Client: A methionine sits among the leucines of this site on an ArsR-type helix-turn-helix protein from Streptosporangiaceae.

The target sequence is MTANEAHEAIALSQAARGLLKALTSETRQQILMLFTGGAELTVGQVAERLTLAQSAASTQLAILREGGVLVSRREWKTVYYRVDAAQIDQALSDLQACLHACCPPTGCAPDACG

The starting minibinder is QNLGGFMSYEEALQVVLTSIFLRYFLRRVLKGKERERKIKKVKEIERESREMYRILLEKIKKAA

A model of the two together, with the target as the first chain:
Amino acid sequence: MTANEAHEAIALSQAARGLLKALTSETRQQILMLFTGGAELTVGQVAERLTLAQSAASTQLAILREGGVLVSRREWKTVYYRVDAAQIDQALSDLQACLHACCPPTGCAPDACG
Amino acid sequence: QNLGGFMSYEEALQVVLTSIFLRYFLRRVLKGKERERKIKKVKEIERESREMYRILLEKIKKAA
């Protein structure tokens, strides 16, 4: 056991794991495609466009927000969602750092990560 | 914590599949140099994750 050799190991960050989990659903991918062009959408608009129950759309949007893919803002009693490009970029950077730690240019060595 | 300190082969496959969607999605959401930069980053992540997946899968087969 070499407890001090763990400094090279980089586990997937919560941001990276959240991004992966958020994007593994076909329904959530379909929802995301509504946000092209910088659109801001409400739960009702998403539900209408995809013919989803409003509760289902609300749940899926919350999962996307928790995964860092969408961010919301409240205007009075209405919540609007939009793509969180900065958080997505951070999650991608985290993922790349993990991969680089385990798979340097000289070749992947997963054993060095753990 | 039993992370193995890194990505499982299942997570590596998940990254590959997610990267394919992300390239398509980001191309339609972002513009200009930022689009190109992000898509390049995603392509690199996909390439690295495919290699990681291959190596991890090979280790599982040898251990069997």

How does it fit?

Consultant: Its first helix lies against the target's Leu20, Leu23, Leu32 and that methionine, Met33. Its second runs along the target's Leu92 and Leu99 toward a cysteine-rich tail. All structures and outcomes here are computed, not measured. Mutations are in the binder, the partners they touch are the target's, and the best design so far is the reference.

Client: In the second helix, Glu48 touches Leu99 and hydrogen-bonds to His100, while Met52 touches Cys102. Does E48L/M52L disrupt association?

Consultant: No, association is predicted to improve, and this mutant becomes the reference. Leu48 meets Leu99 and Cys103, Leu52 meets Cys102 and Pro110, and the binder's Glu44 takes over bonding to His100. Leucines probably suit this nonpolar patch, though neither can be credited alone.

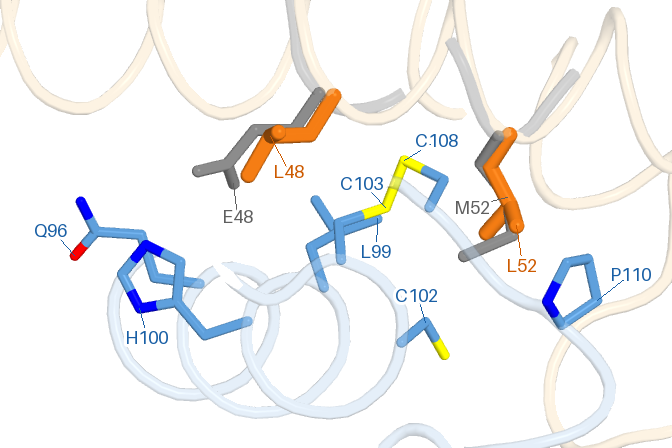
E48L/M52L near the target's Leu99, His100, Cys102, Cys103 and Pro110, with old side chains gray, new ones orange and target residues blue. Throughout, dashed lines are the polar contacts of just the one model drawn; some don't hold up in repeat predictions, and the text doesn't count them.

Client: Phe6, in the opening loop, touches Ile10, Cys102 and Cys113. First-helix Gln14 touches Leu20 and Thr24. Does F6Y/Q14E leave binding unchanged?

Consultant: Yes, predicted binding is similar, so the reference stays. Tyr6 has no stable partner and Glu14 keeps only Thr24, suggesting the lost contacts contribute little.

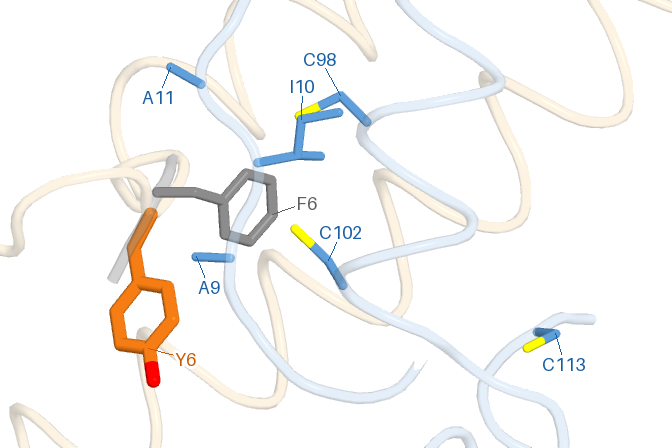
F6Y near the target's Ile10, Cys102 and Cys113.

Client: Second-helix Lys41 forms a salt bridge with Asp89, hydrogen-bonds to Ser93 and touches Leu92 and Gln96. What does Q14E/K41R, which also replaces Gln14 again, do to affinity?

Consultant: It reduces predicted affinity and is dropped. Glu14 only grazes Leu20 and Thr24. Arg41 keeps the salt bridge but shifts its hydrogen bond to Gln96, and the binder's Glu44 stops packing against His100. Small losses may add up, but the cause isn't isolated.

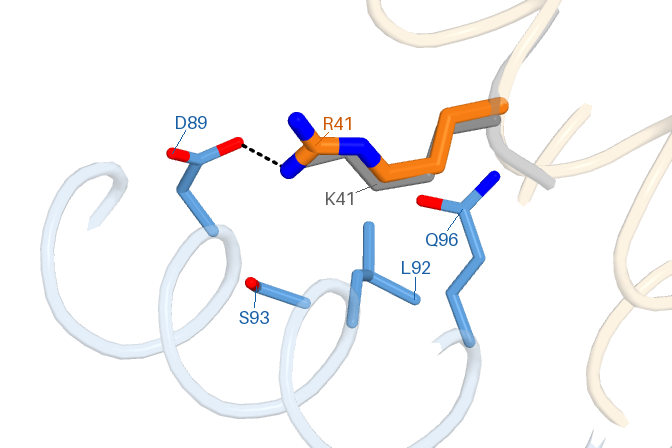
K41R beside the target's Asp89, Leu92, Ser93 and Gln96.

Client: First-helix Phe21 nestles among Leu23, Gln29, Leu32 and Met33, and second-helix Glu51 touches Cys108. Would one expect F21W/E51P to bind less well than the reference?

Consultant: Yes, much weaker binding is expected, so it is discarded. Both keep their partners, but the binder's Thr18 loses Leu20 and its Phe25 loses Val83. Tryptophan may crowd the site, or proline, lacking a backbone amide hydrogen, may distort the helix.

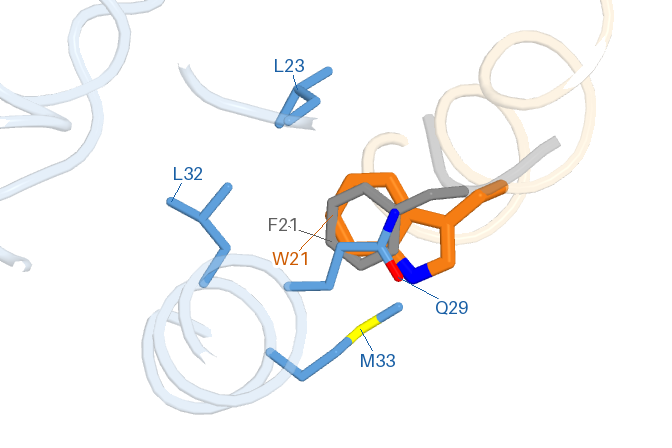
F21W among the target's Leu23, Gln29, Leu32 and Met33.

Client: Leu56, late in the second helix, rests on Pro110. Does L56V compromise recognition?

Consultant: Yes, predicted recognition suffers, and leucine stays. Val56 still touches Pro110, but the binder's Met7 loses Leu12 and its Gln14 loses Leu20. Valine is shorter and less comfortable in helices, which may alter how the binder sits.

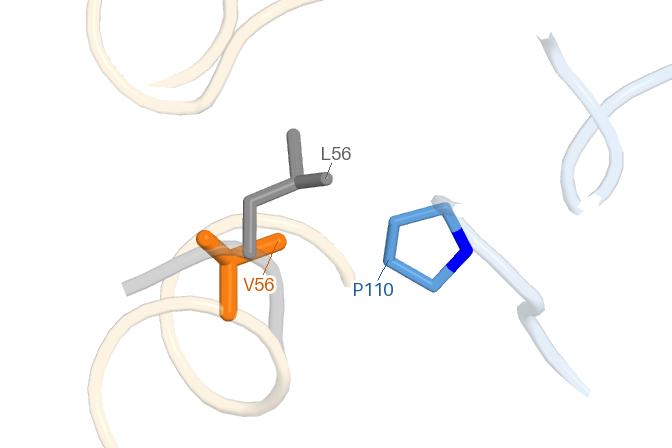
L56V beside the target's Pro110.

Client: First-helix Val15 touches Leu20, and second-helix Ile55 touches Cys108 and Pro110. Does V15I/I55N disrupt association?

Consultant: No, modelled association is about the same, and the reference stands. Ile15 additionally reaches Leu95, while Asn55 trades its packing for a hydrogen bond to the Cys108 backbone. Gains and losses may cancel.

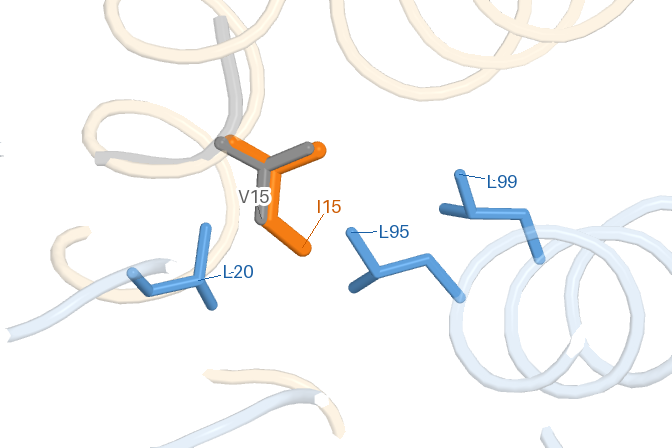
V15I near the target's Leu20, Leu95 and Leu99.

Client: Besides Val15 on Leu20, the first helix has Arg28 touching Thr36, with a backbone hydrogen bond to Gly37. Does V15K/R28S leave binding unchanged?

Consultant: Essentially yes, by prediction, so neither is kept. Lys15 touches Leu20 and Leu95, presumably through its hydrocarbon stem. Ser28 hardly reaches the target, so arginine seems dispensable in this pairing.

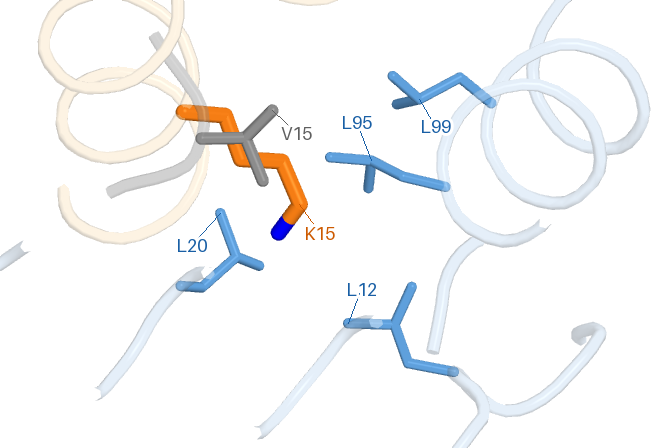
V15K near the target's Leu12, Leu20, Leu95 and Leu99.

Client: Second-helix Ile45 touches Leu92, Gln96 and Leu99, and Glu51 touches Cys108. What does I45V/E51K do to affinity?

Consultant: It leaves predicted affinity about level, and the reference holds. Val45 exchanges Leu92 for Leu95, and Lys51 keeps Cys108. A smaller nonpolar side chain apparently still serves this leucine-lined stretch.

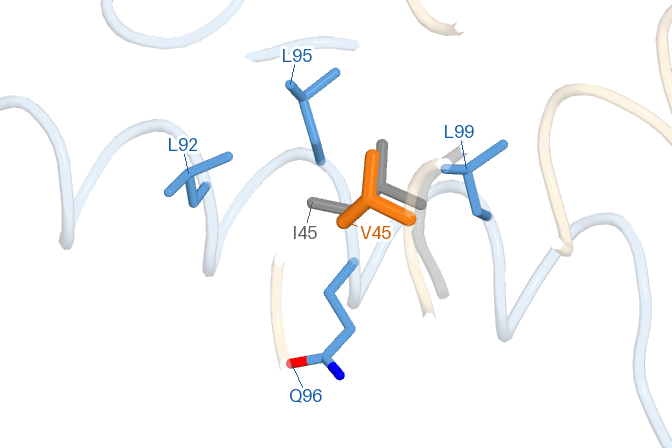
I45V beside the target's Leu92, Leu95, Gln96 and Leu99.

Client: In that helix, Ser49 just brushes Leu99, while Ile55 lies on Cys108 and Pro110. Would one expect S49E/I55V to bind less well?

Consultant: Yes, far weaker binding is expected, and it is set aside. No reliable bound arrangement emerges, so there are no contacts to interpret. Glutamate may be too large and charged to sit beside Leu99. Position 55 tolerates asparagine in another mutant, making Glu49 the likelier cause, though unproven.

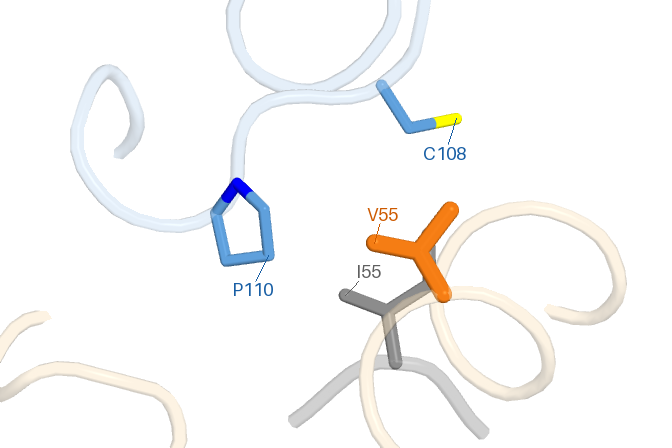
I55V with the target's Cys108 and Pro110.

Client: Lys41 pairs with Asp89, and neighboring Val42 touches Leu92. Does K41R/V42T compromise recognition?

Consultant: No, predicted recognition is comparable, and the reference remains. Arg41 preserves the salt bridge, while the more polar Thr42 scarcely meets Leu92. Arginine at 41 is thus not always costly, probably because it retains the positive charge.

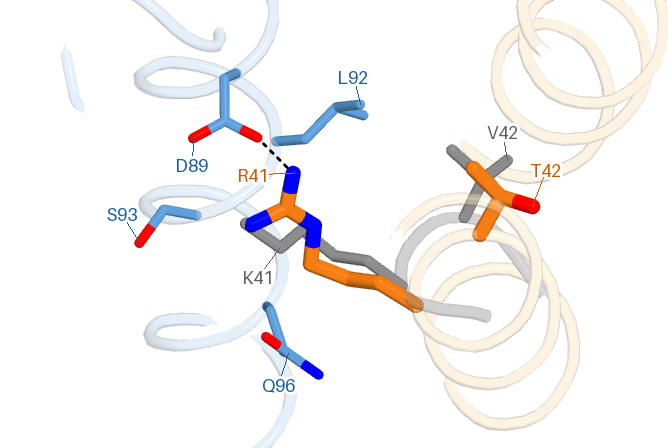
K41R/V42T beside the target's Asp89, Leu92, Ser93 and Gln96.

Client: Gln14 touches Leu20 and Thr24, and Leu30, in the loop between the helices, skims Ala85. Does Q14V/L30F disrupt association?

Consultant: No, computed association hardly changes, so neither is adopted. Phe30 settles against Val83 and Ala85, but Val14 makes little contact, and the binder's Glu11 loses its salt bridge with Arg17. These may offset each other.

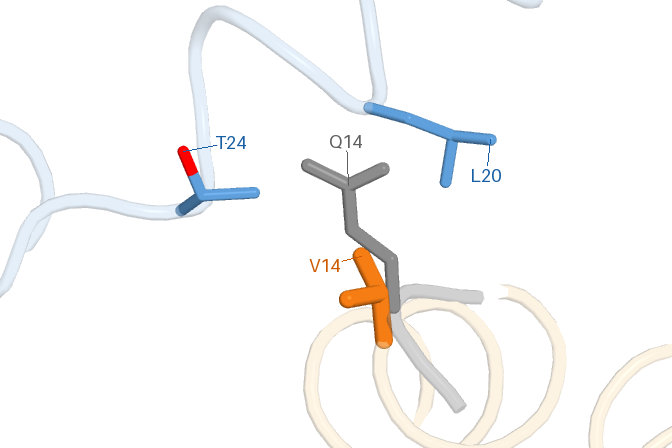
Q14V near the target's Leu20 and Thr24.

Client: Back to Phe6, against Ile10, Cys102 and Cys113. Does F6A leave binding unchanged?

Consultant: Yes, predicted binding is much the same, and Phe6 is retained. Ala6 touches Cys113 and Gly114. Removing the whole ring costs little, so it is probably no anchor.

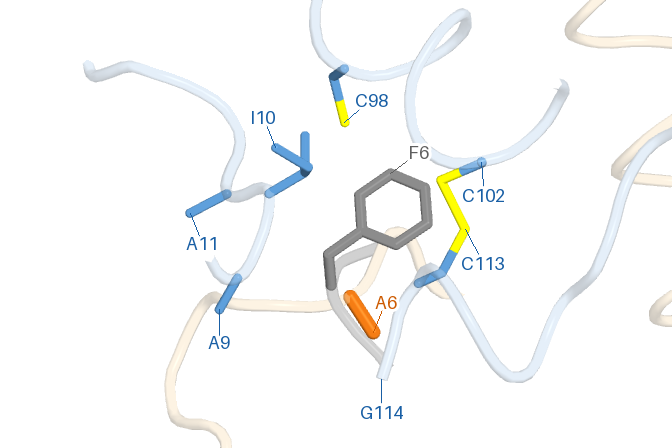
F6A near the target's Ile10, Cys102, Cys113 and Gly114.

Client: Val29, ending the first helix, touches Thr36 and Val83. What does V29F do to affinity?

Consultant: It raises predicted affinity, and this mutant becomes the reference, carrying E48L/M52L too. Phe29 has the same partners, although the binder's Leu52 loses Cys102. The larger ring plausibly covers Val83 and the methyl group of Thr36 more fully.

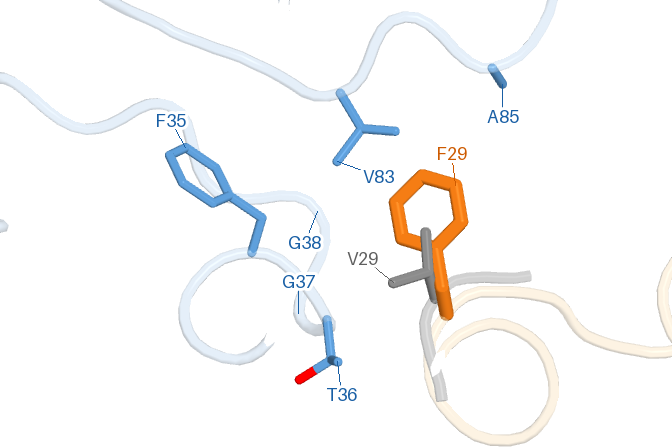
V29F near the target's Phe35, Thr36, Val83 and Ala85.

Client: Glu51 still touches Cys108. Would one expect E51K alone to bind less well than this reference?

Consultant: No, comparable binding is expected, and glutamate stays. Lys51 keeps Cys108, though the binder's Lys59 loses its salt bridge with Asp111. The sign of the charge at 51 seems to matter little.

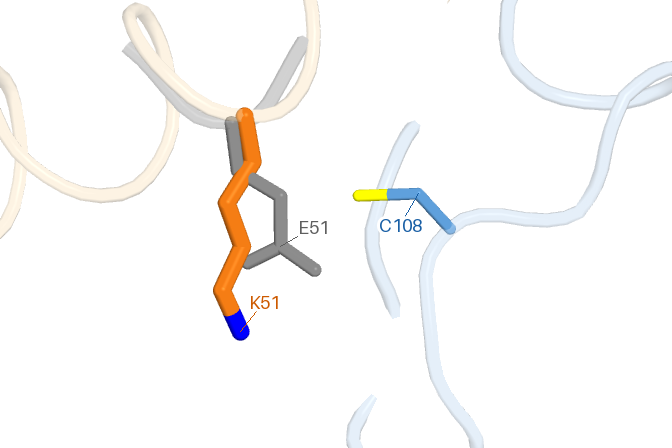
E51K beside the target's Cys108.

Client: First-helix Thr18 touches Leu20 and Leu23. Does T18V/E51K, with Glu51 again replaced beside Cys108, compromise recognition?

Consultant: No, predicted recognition is essentially unaffected, and the reference holds. Both keep their partners. Valine resembles threonine in shape, so the hydroxyl appears unnecessary.

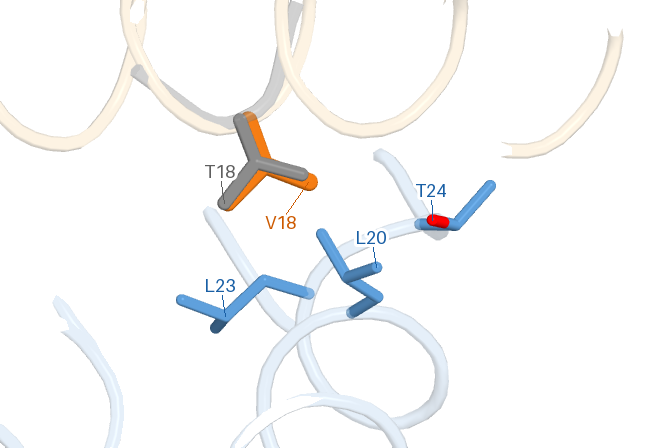
T18V beside the target's Leu20, Leu23 and Thr24.

Client: Thr18 lies on those two leucines, and Phe29 on Thr36 and Val83. Does T18I/F29V disrupt association?

Consultant: Yes, association is predicted to weaken, so the mutant is dropped. Ile18 keeps both leucines, but Val29 reaches only Thr36. Losing the ring probably explains it, given the V29F result, though isoleucine may contribute.

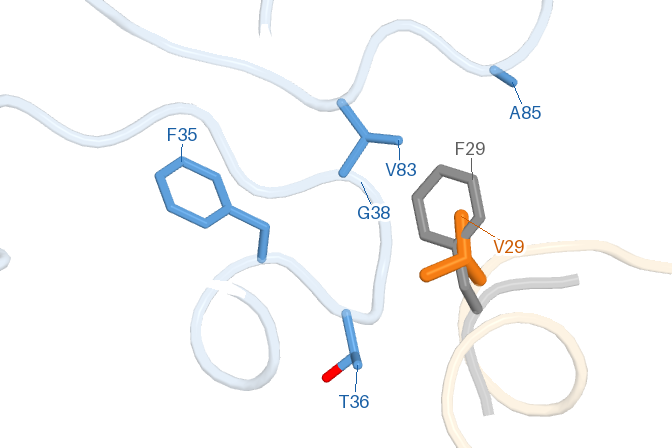
F29V near the target's Phe35, Thr36, Val83 and Ala85.

Client: Gly4, in the opening loop, has no lasting partner, while Thr18 has Leu20 and Leu23. Does G4N/T18V leave binding unchanged?

Consultant: Yes, modelled binding is about equal, and neither is carried forward. Asn4 also finds no regular partner, and Val18 keeps both leucines, again suggesting that shape is what counts at 18.

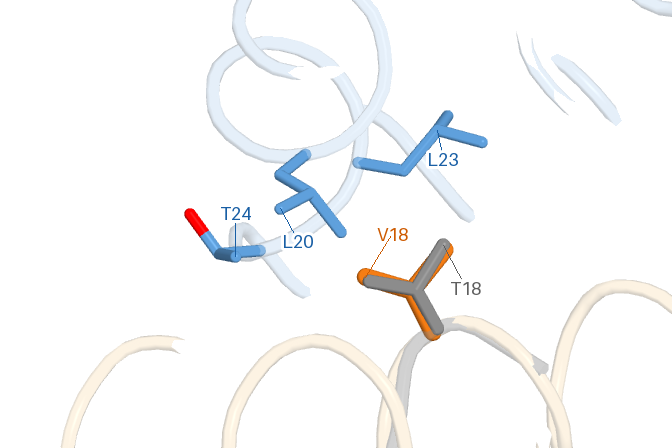
T18V near the target's Leu20, Leu23 and Thr24.

Client: Phe6 now touches Ile10, Cys98, Cys102 and Cys113. What does F6Y alone do to affinity?

Consultant: It leaves predicted affinity roughly where it is, so the reference stays. Tyr6 touches Ala9 and Cys113. This loop seems able to rearrange at little cost.

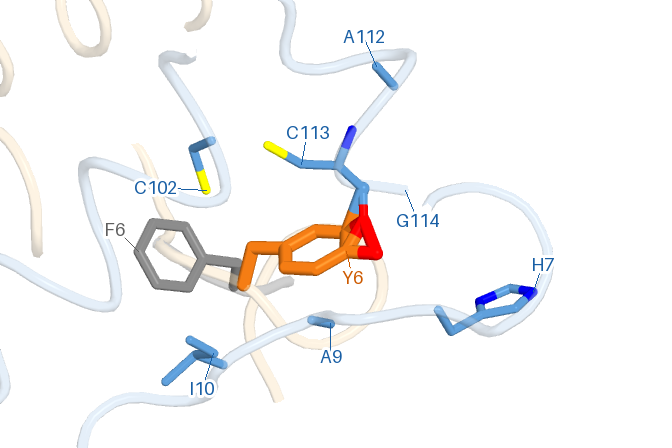
F6Y near the target's Ala9, Ile10, Cys102 and Cys113.

Client: Which design is best overall?

Consultant: V29F/E48L/M52L, which is predicted to bind better than the start and has a confidently modelled interface.

Its sequence is QNLGGFMSYEEALQVVLTSIFLRYFLRRFLKGKERERKIKKVKEIERLSRELYRILLEKIKKAA

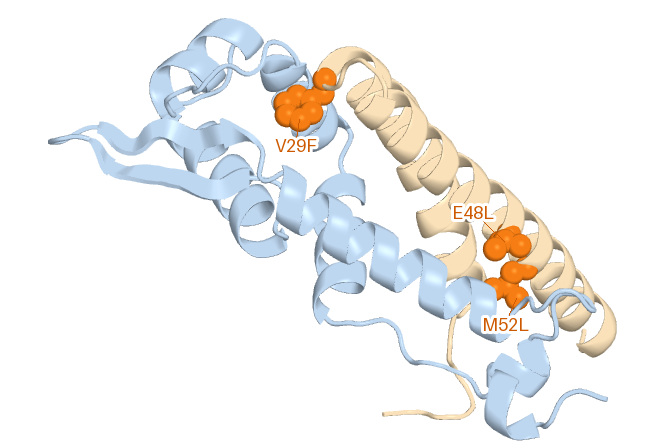
The final complex, with the target pale blue, the binder pale orange and side chains differing from the start as orange spheres.

Client: What does this target want from a binder?

Consultant: The predictions favor nonpolar coverage from both helices. On the first, the binder's Phe21 and Phe25 cover the target's Leu32 and Met33, threonine or valine at 18 fits Leu20 and Leu23, and phenylalanine at 29 outdoes valine against Thr36 and Val83.

On the second, they favor leucines at 48 and 52, as a pair, facing the target's Leu99, Cys103 and Pro110, and leucine over valine at 56. Isoleucine or valine serves at 45. A positive side chain at 41 pairs with the target's Asp89, although its removal is untested. Binder positions 6, 15 and 51 accept several side chains.

The predictions most strongly disfavor F21W/E51P and S49E/I55V, and also count against Q14E/K41R. Those mutations come in pairs, so it is an inference that one should avoid extra bulk at 21, proline within the second helix and a large charged residue at 49.